User: The target is a YqcC-like domain-containing protein from Oceanospirillales.

Target sequence: MVYRENIASYEQVELALQSLQQEMHRSGHWSELGISVEALASEQPFCLDAMNFSQWLQFVFIPNMQALIDAKQILPSLTKGQGIEPMASEFYKNTTADQAVITVIRQLDDLLQD

Starting antibody Fv: VH: QVQLQESGPGLVKPSETLSLTCTVSGFFLLFYAGHWVRQAPGKGLEWLGVIKYGQPPSYNTPFTSRLTISVDTSKNQFSLKLSSVTAADTAVYYCARFDYYGLGHWGQGTLVTVSS VL: EIVLTQSPDFQSVTPKEKVTITCRASQSVSDYLHWYQQKPDQSPKLLIKHATTLESGIPSRFSGSGSGTDFTLTINSLEAEDAATYYCQQTKSKPRTFGQGTKLEIK

In silico complex, binder last:
């Protein structure tokens, strides 16, 4: 039997993912276009050679986190600085709408942190 | 701490399946791809394949019929199975994380000997 | 498949000397070429990524140059601890491939 440490509840993470999606719509960072299979296959962190950070949140992060929640699988715990907030701070412009997206991303990093 | 650790049997009989697990901590395979690399005694590094959560694995060409790489998020692990092994598969097996542009974090390696 | 050929296979070197190791790719890998050091009984260690970028914590005596098909790893003033085997790796195309390795020994 493998001991597992569960830092955050599925409900907390699911609400944060919903908030992230809402803020991305409000800020204009949610695309109505799809993404290629080739881009999804990128090995670079955040698929950075094949999509931008908003596309990564929309097409990779949110769907995969939701799938883990739906399947009741253990959510990973992250080492500080290995989350998504550093990329968000670099990518998003310093506007009020962008700050709301960054705020939710910080909440997600905190929920997933050891 | 970002860590990777290989585990599995150190001795496998010819024609059987070699099975290894890489246990990771401090990062999420959604963010980073996991690789398997091996090294036969006295030989160079040989790339075996890569897995990223949510994507099909990719394998080195000679291994496409014998190699399976998978991820188990409930255990924070990714795994390797190599079927129909021979003495030529005796090697140290490494798991590694692909960082920005290179394999920046490696496990310590585990020797697997294929012998009767 | 992209074949990487390193030169030399082996070199016996004196401390403080400048050492160069080359890696030639069978077709362009752009700058997706990385260098690793492996000491006996240890895991490989990333030295240089993306042809020229020094990995954090690696001494500045190491440097990388090149793009396309021809790449060089340089050790500007060899230390005794640099005795190891060095590998190049390309990540431009699948399958990912390593060079055959270059072993450096201290005279």
């Amino acid at each position: 039997m493998v001991y597992r440490e569960n830092i955050a509840s599925y409900e907390q993470v699911e609400l944060a993912l919903q908030s992230l999606q809402q803020e991305m719509h409000r800020s204009g960072h949610w695309s109505e276009l799809g993404i290629s299979v080739e881009a999804l296959a990128s090995e670079q962190p955040f698929c950075l050679d094949a999509m931008n950070f908003s596309q990564w949140l929309q097409f990779v992060f949110i769907p995969n986190m939701q799938a883990l929640i739906d399947a009741k699988q253990i959510l990973p715990s992250l080492t500080k600085g290995q989350g998504i907030e550093p990329m968000a701070s670099e990518f998003y412009k310093n506007t009020t709408a962008d700050q709301a997206v960054i705020t939710v991303i910080r909440q997600l990093d905190d929920l997933l942190q050891d | 701490q970002v860590q990777l650790q290989e585990s599995g049997p150190g001795l496998v009989k010819p024609s059987e399946t070699l099975s290894l697990t890489c246990t990771v901590s401090g990062f999420f395979l959604l963010f980073y791809a996991g690789h398997w690399v091996r090294q036969a005694p006295g030989k160079g590094l040989e790339w075996l394949g890569v897995i990223k959560y949510g994507q099909p694995p990719s394998y080195n060409t000679p291994f496409t019929s014998r190699l399976t790489i998978s991820v188990d998020t409930s255990k924070n692990q990714f795994s390797l199975k190599l079927s129909s092994v021979t003495a030529a598969d005796t090697a140290v097996y490494y798991c590694a994380r692909f960082d920005y542009y290179g394999l920046g974090h490696w496990g310590q390696g585990t020797l697997v000997t294929v012998s009767s | 498949e992209i074949v990487l050929t390193q030169s030399p296979d082996f070199q016996s070197v004196t401390p403080k000397e400048k050492v160069t190791i080359t890696c030639r790719a069978s077709q362009s890998v752009s700058d997706y070429l990385h260098w690793y050091q492996q000491k006996p009984d240890q895991s490989p260690k990333l030295l240089i990524k993306h042809a020229t970028t020094l990995e954090s914590g690696i001494p500045s005596r190491f440097s990388g140059s090149g793009s396309g098909t021809d790449f060089t790893l340089t050790i500007n003033s060899l230390e005794a601890e640099d005795a190891a085997t060095y590998y190049c790796q390309q990540t431009k195309s699948k399958p990912r491939t390593f060079g055959q390795g270059t072993k450096l020994e201290i005279k």

All structures and binding outcomes here are computed predictions, with nothing measured experimentally.

The first trial is p.Tyr101Thr in CDR3 of the heavy chain (HC), numbering each chain sequentially. What happens?

Advisor: Predicted affinity falls. HC Tyr101 rests against target Gln44 and hydrogen-bonds to it through its backbone. With threonine, the complex cannot be modelled reliably, so the ring may help seat this loop. The starting design remains the incumbent.

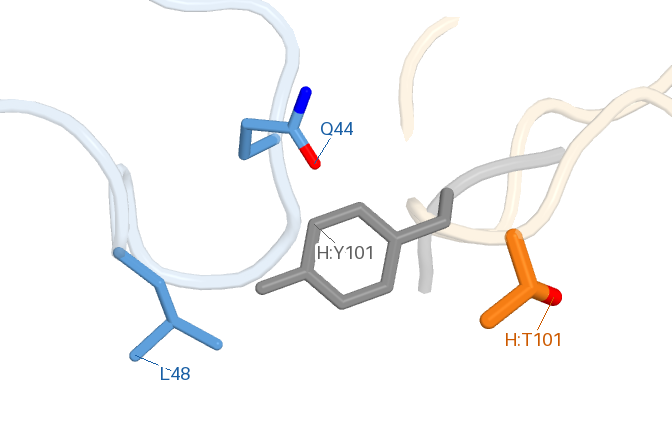
HC p.Tyr101Thr near target Gln44 and Leu48, with the old side chain gray, the new one orange and target residues blue. Dashes in these pictures mark polar contacts in a single prediction; the text follows the consensus of the predictions, so the two can differ.

User: What about HC p.Leu30Ile, in CDR1?

Advisor: Predicted affinity falls here too, so leucine stays. It touches target Phe61, Asn64 and Met65, whereas the isoleucine variant has no dependable placement. Branching nearer the backbone may fit this helical surface poorly.

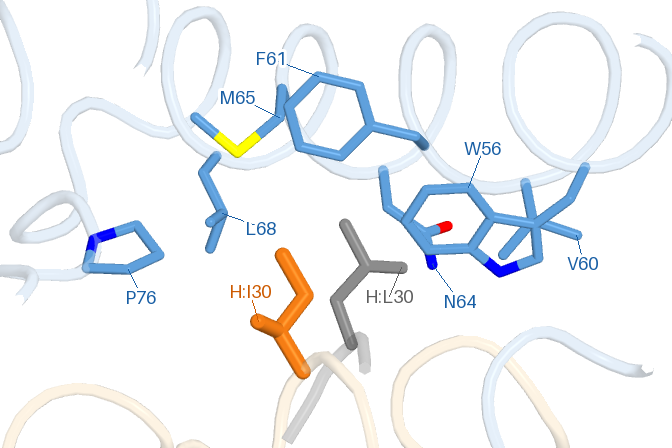
HC p.Leu30Ile amid target residues including Phe61, Asn64 and Met65.

User: And HC p.Gln55Gly, in CDR2?

Advisor: Predicted affinity rises, making this the incumbent. Glycine gives up glutamine's contacts with target Leu40 and Ala41, including a hydrogen bond to the Leu40 backbone. However, the backbone of HC framework Ser74 gains a hydrogen bond to target Gln73. Extra flexibility perhaps lets the antibody settle better in this orientation.

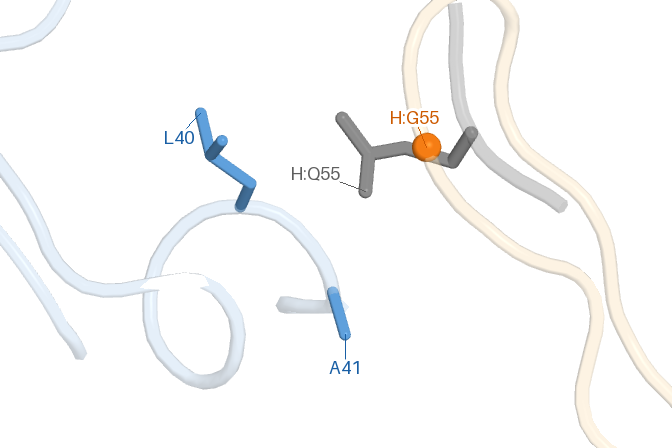
HC p.Gln55Gly beside target Leu40 and Ala41.

User: Suppose HC p.Tyr53Phe and HC p.Gly55Gln come with p.Asp31Asn in the light chain (LC)?

Advisor: Predicted affinity falls sharply, and the incumbent stands. HC Tyr53, in CDR2, lies against target Asn64 and Leu68, while HC Gly55 and LC Asp31 make no lasting contact. The variant yields no trustworthy complex, and the loss cannot be assigned to one substitution.

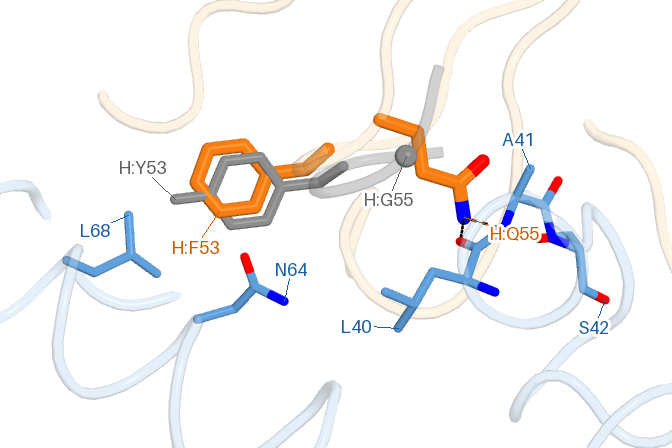
HC p.Gly55Gln and p.Tyr53Phe with target Leu40, Ala41, Ser42, Asn64 and Leu68.

User: How does HC p.Phe28Ser, in CDR1, fare?

Advisor: It brings a large fall in predicted affinity and is dropped. HC Phe28 covers a hydrophobic patch of target Met65, Leu68 and Pro76. Small, polar serine probably cannot replace that anchor, and the variant's placement is uncertain.

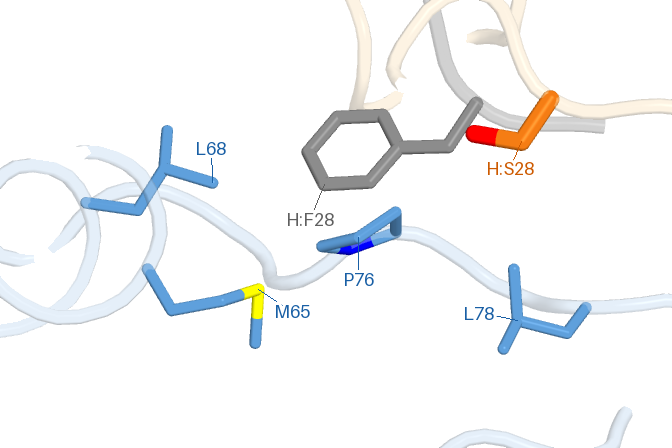
HC p.Phe28Ser near target Met65, Leu68, Pro76 and Leu78.

User: What if HC p.Phe28Ser, p.Tyr53Phe and p.Gly55Gln are combined?

Advisor: Predicted affinity rises, and all three enter the incumbent. The antibody shifts on the target. HC Ser28 only grazes target Ser77, Leu78 and Gln82, while HC Phe53 retains the contacts with target Asn64 and Leu68. HC Gln55 touches target Ala41 and hydrogen-bonds to the backbone of Leu40 and Ser42.

Elsewhere, HC Leu30 gains target Pro76 and Leu78, and HC Lys52 meets target Glu43. HC Gln1 and Gly26 lose their hydrogen bonds to target Thr79, and HC Val2 leaves target Gln82. Each substitution appeared in a losing variant, so the benefit seems to depend on the combination and its new orientation.

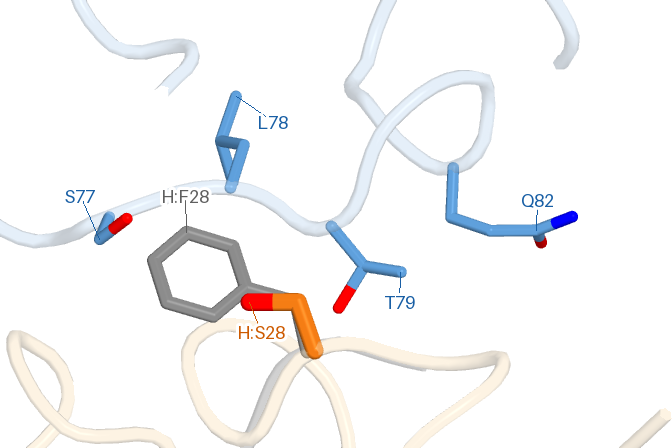
HC p.Phe28Ser with target Ser77, Leu78, Thr79 and Gln82, the old binder overlaid on the new pose.

User: What does HC p.Tyr100Asn do in CDR3?

Advisor: Predicted affinity rises, so asparagine is carried forward. The position loses contact with target Leu48 but keeps its backbone hydrogen bond to target Gln44, and HC Phe98 now meets target Glu43. A smaller side chain may let CDR3 fit this target loop more closely.

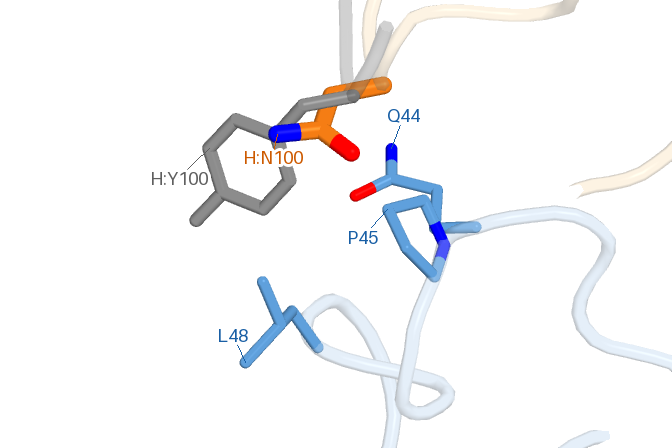
HC p.Tyr100Asn beside target Gln44, Pro45 and Leu48.

User: And HC p.Gln55Arg?

Advisor: Predicted affinity falls, and glutamine stays. Arginine leans on target Leu40 but lacks the hydrogen bonds to the Leu40 and Ser42 backbone. Although glycine was preferable earlier, the shifted orientation seems to reward an amide that reaches those backbone groups.

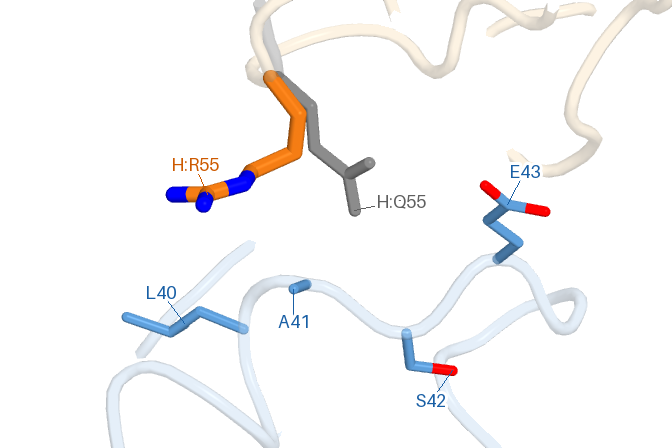
HC p.Gln55Arg with target Leu40, Ala41, Ser42 and Glu43.

User: What about LC p.Asp31Asn alone?

Advisor: Predicted affinity is essentially unchanged, and the incumbent is kept. Neither side chain at this CDR1 position consistently reaches the target, which may be why removing the charge matters little.

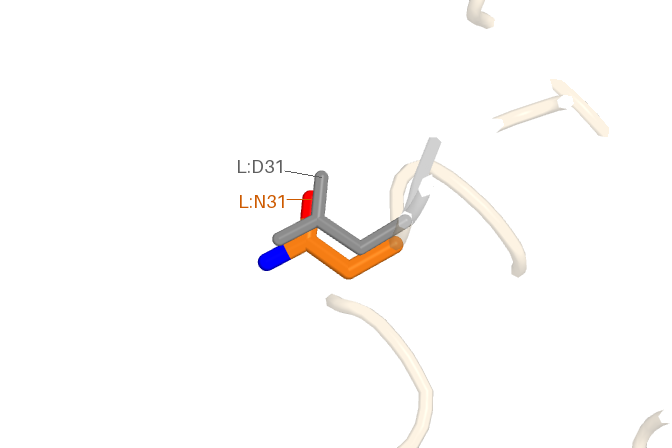
LC p.Asp31Asn, with no target residue near enough to draw.

User: How does HC p.Gln55Val compare?

Advisor: With valine, predicted affinity falls, so it is not adopted. It still touches target Ala41, and HC Ala33 picks up target Glu43, but its nonpolar side chain cannot hydrogen-bond to the target backbone. As with arginine, losing those bonds is the likely cost.

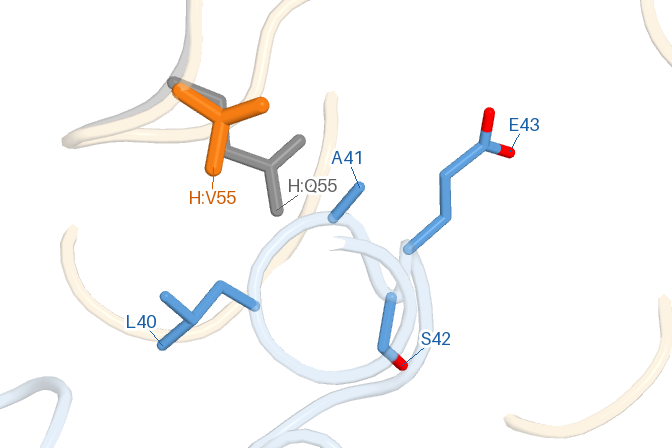
HC p.Gln55Val with target Leu40, Ala41, Ser42 and Glu43.

User: What follows from HC p.Gly102Thr, in CDR3?

Advisor: Predicted affinity rises, giving a new incumbent. Neither residue holds a contact with the target, but the neighbours gain some: HC Asp99 meets target Pro45, and HC Tyr101 lies against target Gln44 and hydrogen-bonds to it through its backbone. Being less flexible than glycine, threonine may steady the loop in a useful shape.

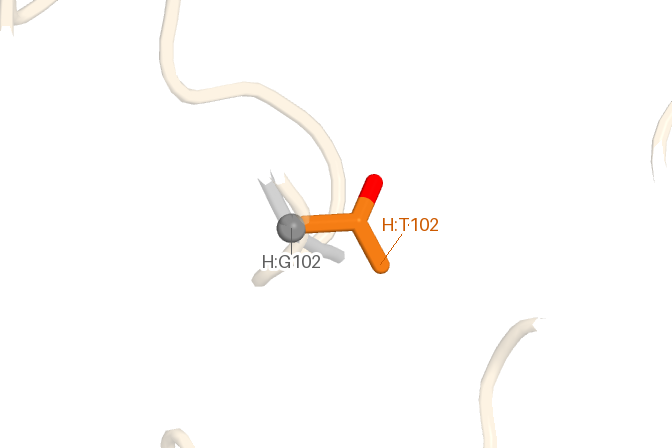
HC p.Gly102Thr, with no target residue within drawing range.

User: Consider HC p.Gly54Thr, HC p.Phe98His and LC p.Lys94His together.

Advisor: Predicted affinity falls steeply, and none is retained. HC Gly54, in CDR2, only brushes target Asn64, whereas threonine contacts both Val60 and Asn64. HC His98 keeps phenylalanine's contact with target Glu43 and adds a hydrogen bond to Gln44. In LC CDR3, the Lys94 salt bridge to target Glu43 becomes a hydrogen bond from mostly neutral histidine.

HC Val50 and Asp99 also lose target Glu43 and Pro45, respectively, and HC Asn100 loses its backbone bond to target Gln44. Weaker charge pairing could contribute, but this trial does not separate the substitutions.

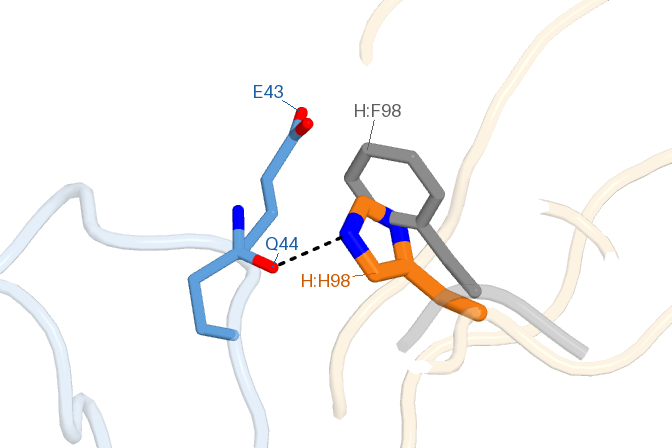
HC p.Phe98His beside target Glu43 and Gln44.

User: And HC p.Phe98Arg by itself?

Advisor: The fall in predicted affinity is large, so phenylalanine remains. Its ring sits against target Glu43, while arginine gives no reliable bound arrangement. A positive charge might look attractive there, but LC Lys94 and Arg96 already pair with that glutamate, and the site may need the nonpolar ring's shape instead.

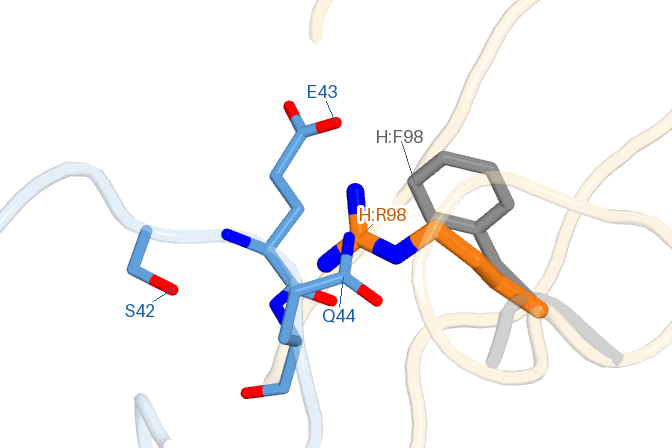
HC p.Phe98Arg overlaid on the earlier design's pose, with target Ser42, Glu43 and Gln44.

User: What does HC p.Gly54Leu do?

Advisor: Predicted affinity falls, leaving glycine in place. Leucine makes fuller contact with target Asn64, while HC Phe53 loses its own. The loop may need glycine's small size or backbone freedom, though the contacts alone do not settle the cause.

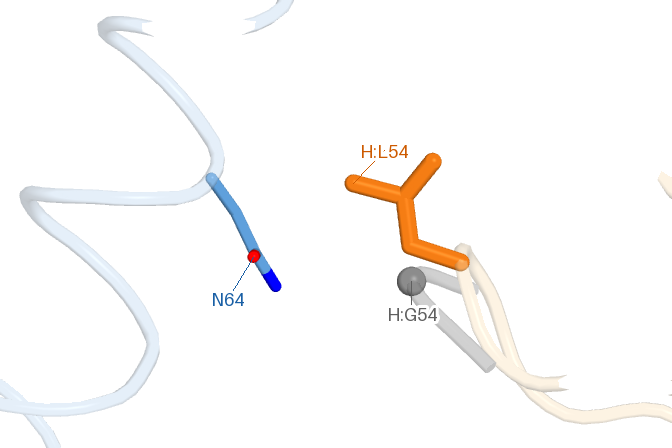
HC p.Gly54Leu next to target Asn64.

User: And HC p.Phe53Ser?

Advisor: Predicted affinity holds about level, and the incumbent stays. Phenylalanine lies against target Asn64 and Leu68, whereas serine merely skims Asn64. The ring's contacts apparently contribute little, which suggests that losing one does not explain the previous trial.

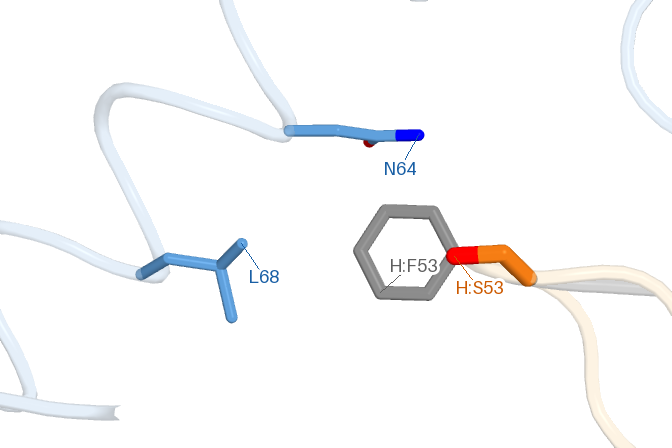
HC p.Phe53Ser near target Asn64 and Leu68.

User: Which design is best overall, and what does this target want?

Advisor: The best carries HC p.Phe28Ser, p.Tyr53Phe, p.Tyr100Asn and p.Gly102Thr, with HC Gln55 restored. Its predicted affinity is far above the starting design's, and its interface is modelled with confidence.

Its sequence is: VH: QVQLQESGPGLVKPSETLSLTCTVSGFSLLFYAGHWVRQAPGKGLEWLGVIKFGQPPSYNTPFTSRLTISVDTSKNQFSLKLSSVTAADTAVYYCARFDNYTLGHWGQGTLVTVSS VL: EIVLTQSPDFQSVTPKEKVTITCRASQSVSDYLHWYQQKPDQSPKLLIKHATTLESGIPSRFSGSGSGTDFTLTINSLEAEDAATYYCQQTKSKPRTFGQGTKLEIK

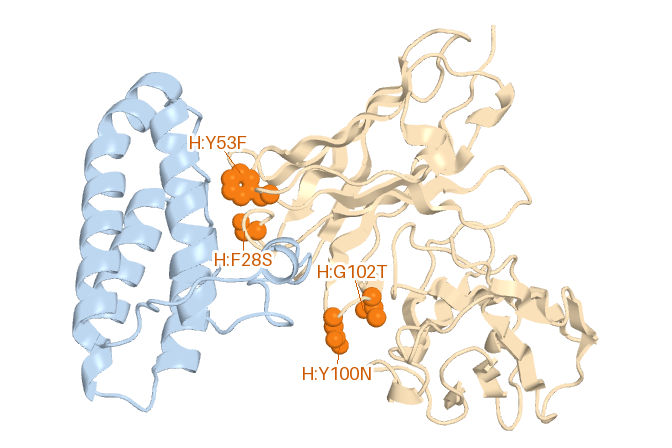
The whole final complex, with the target pale blue, the binder pale orange and side chains differing from the start as orange spheres.

The predictions favor a binder built around the target loop from Ser42 to Asp49. Target Glu43 takes positive partners at LC Lys94 and Arg96, with the nonpolar ring of HC Phe98 alongside. HC Gln55 and Lys52 supply hydrogen bonds to the target backbone. HC CDR3 does best with compact Asn100, Thr102 as a likely support, and aromatic Tyr101, which reaches target Gln44 and Asp49.

Hydrophobic contact comes from HC Leu30 on target Pro76, and from HC Phe31, never varied here, against target Phe46, Trp56, Gly83 and Ile84. HC position 53 tolerates serine, and LC position 31 tolerates asparagine.

The predictions disfavor arginine at HC 98, bulk at HC 54, and arginine or valine at HC 55, as well as HC Ile30 or Thr101 in the starting design. HC Ser28 is favored only alongside Phe53 and Gln55 in the trial that shifts the antibody, so each substitution should be judged in the design that will carry it.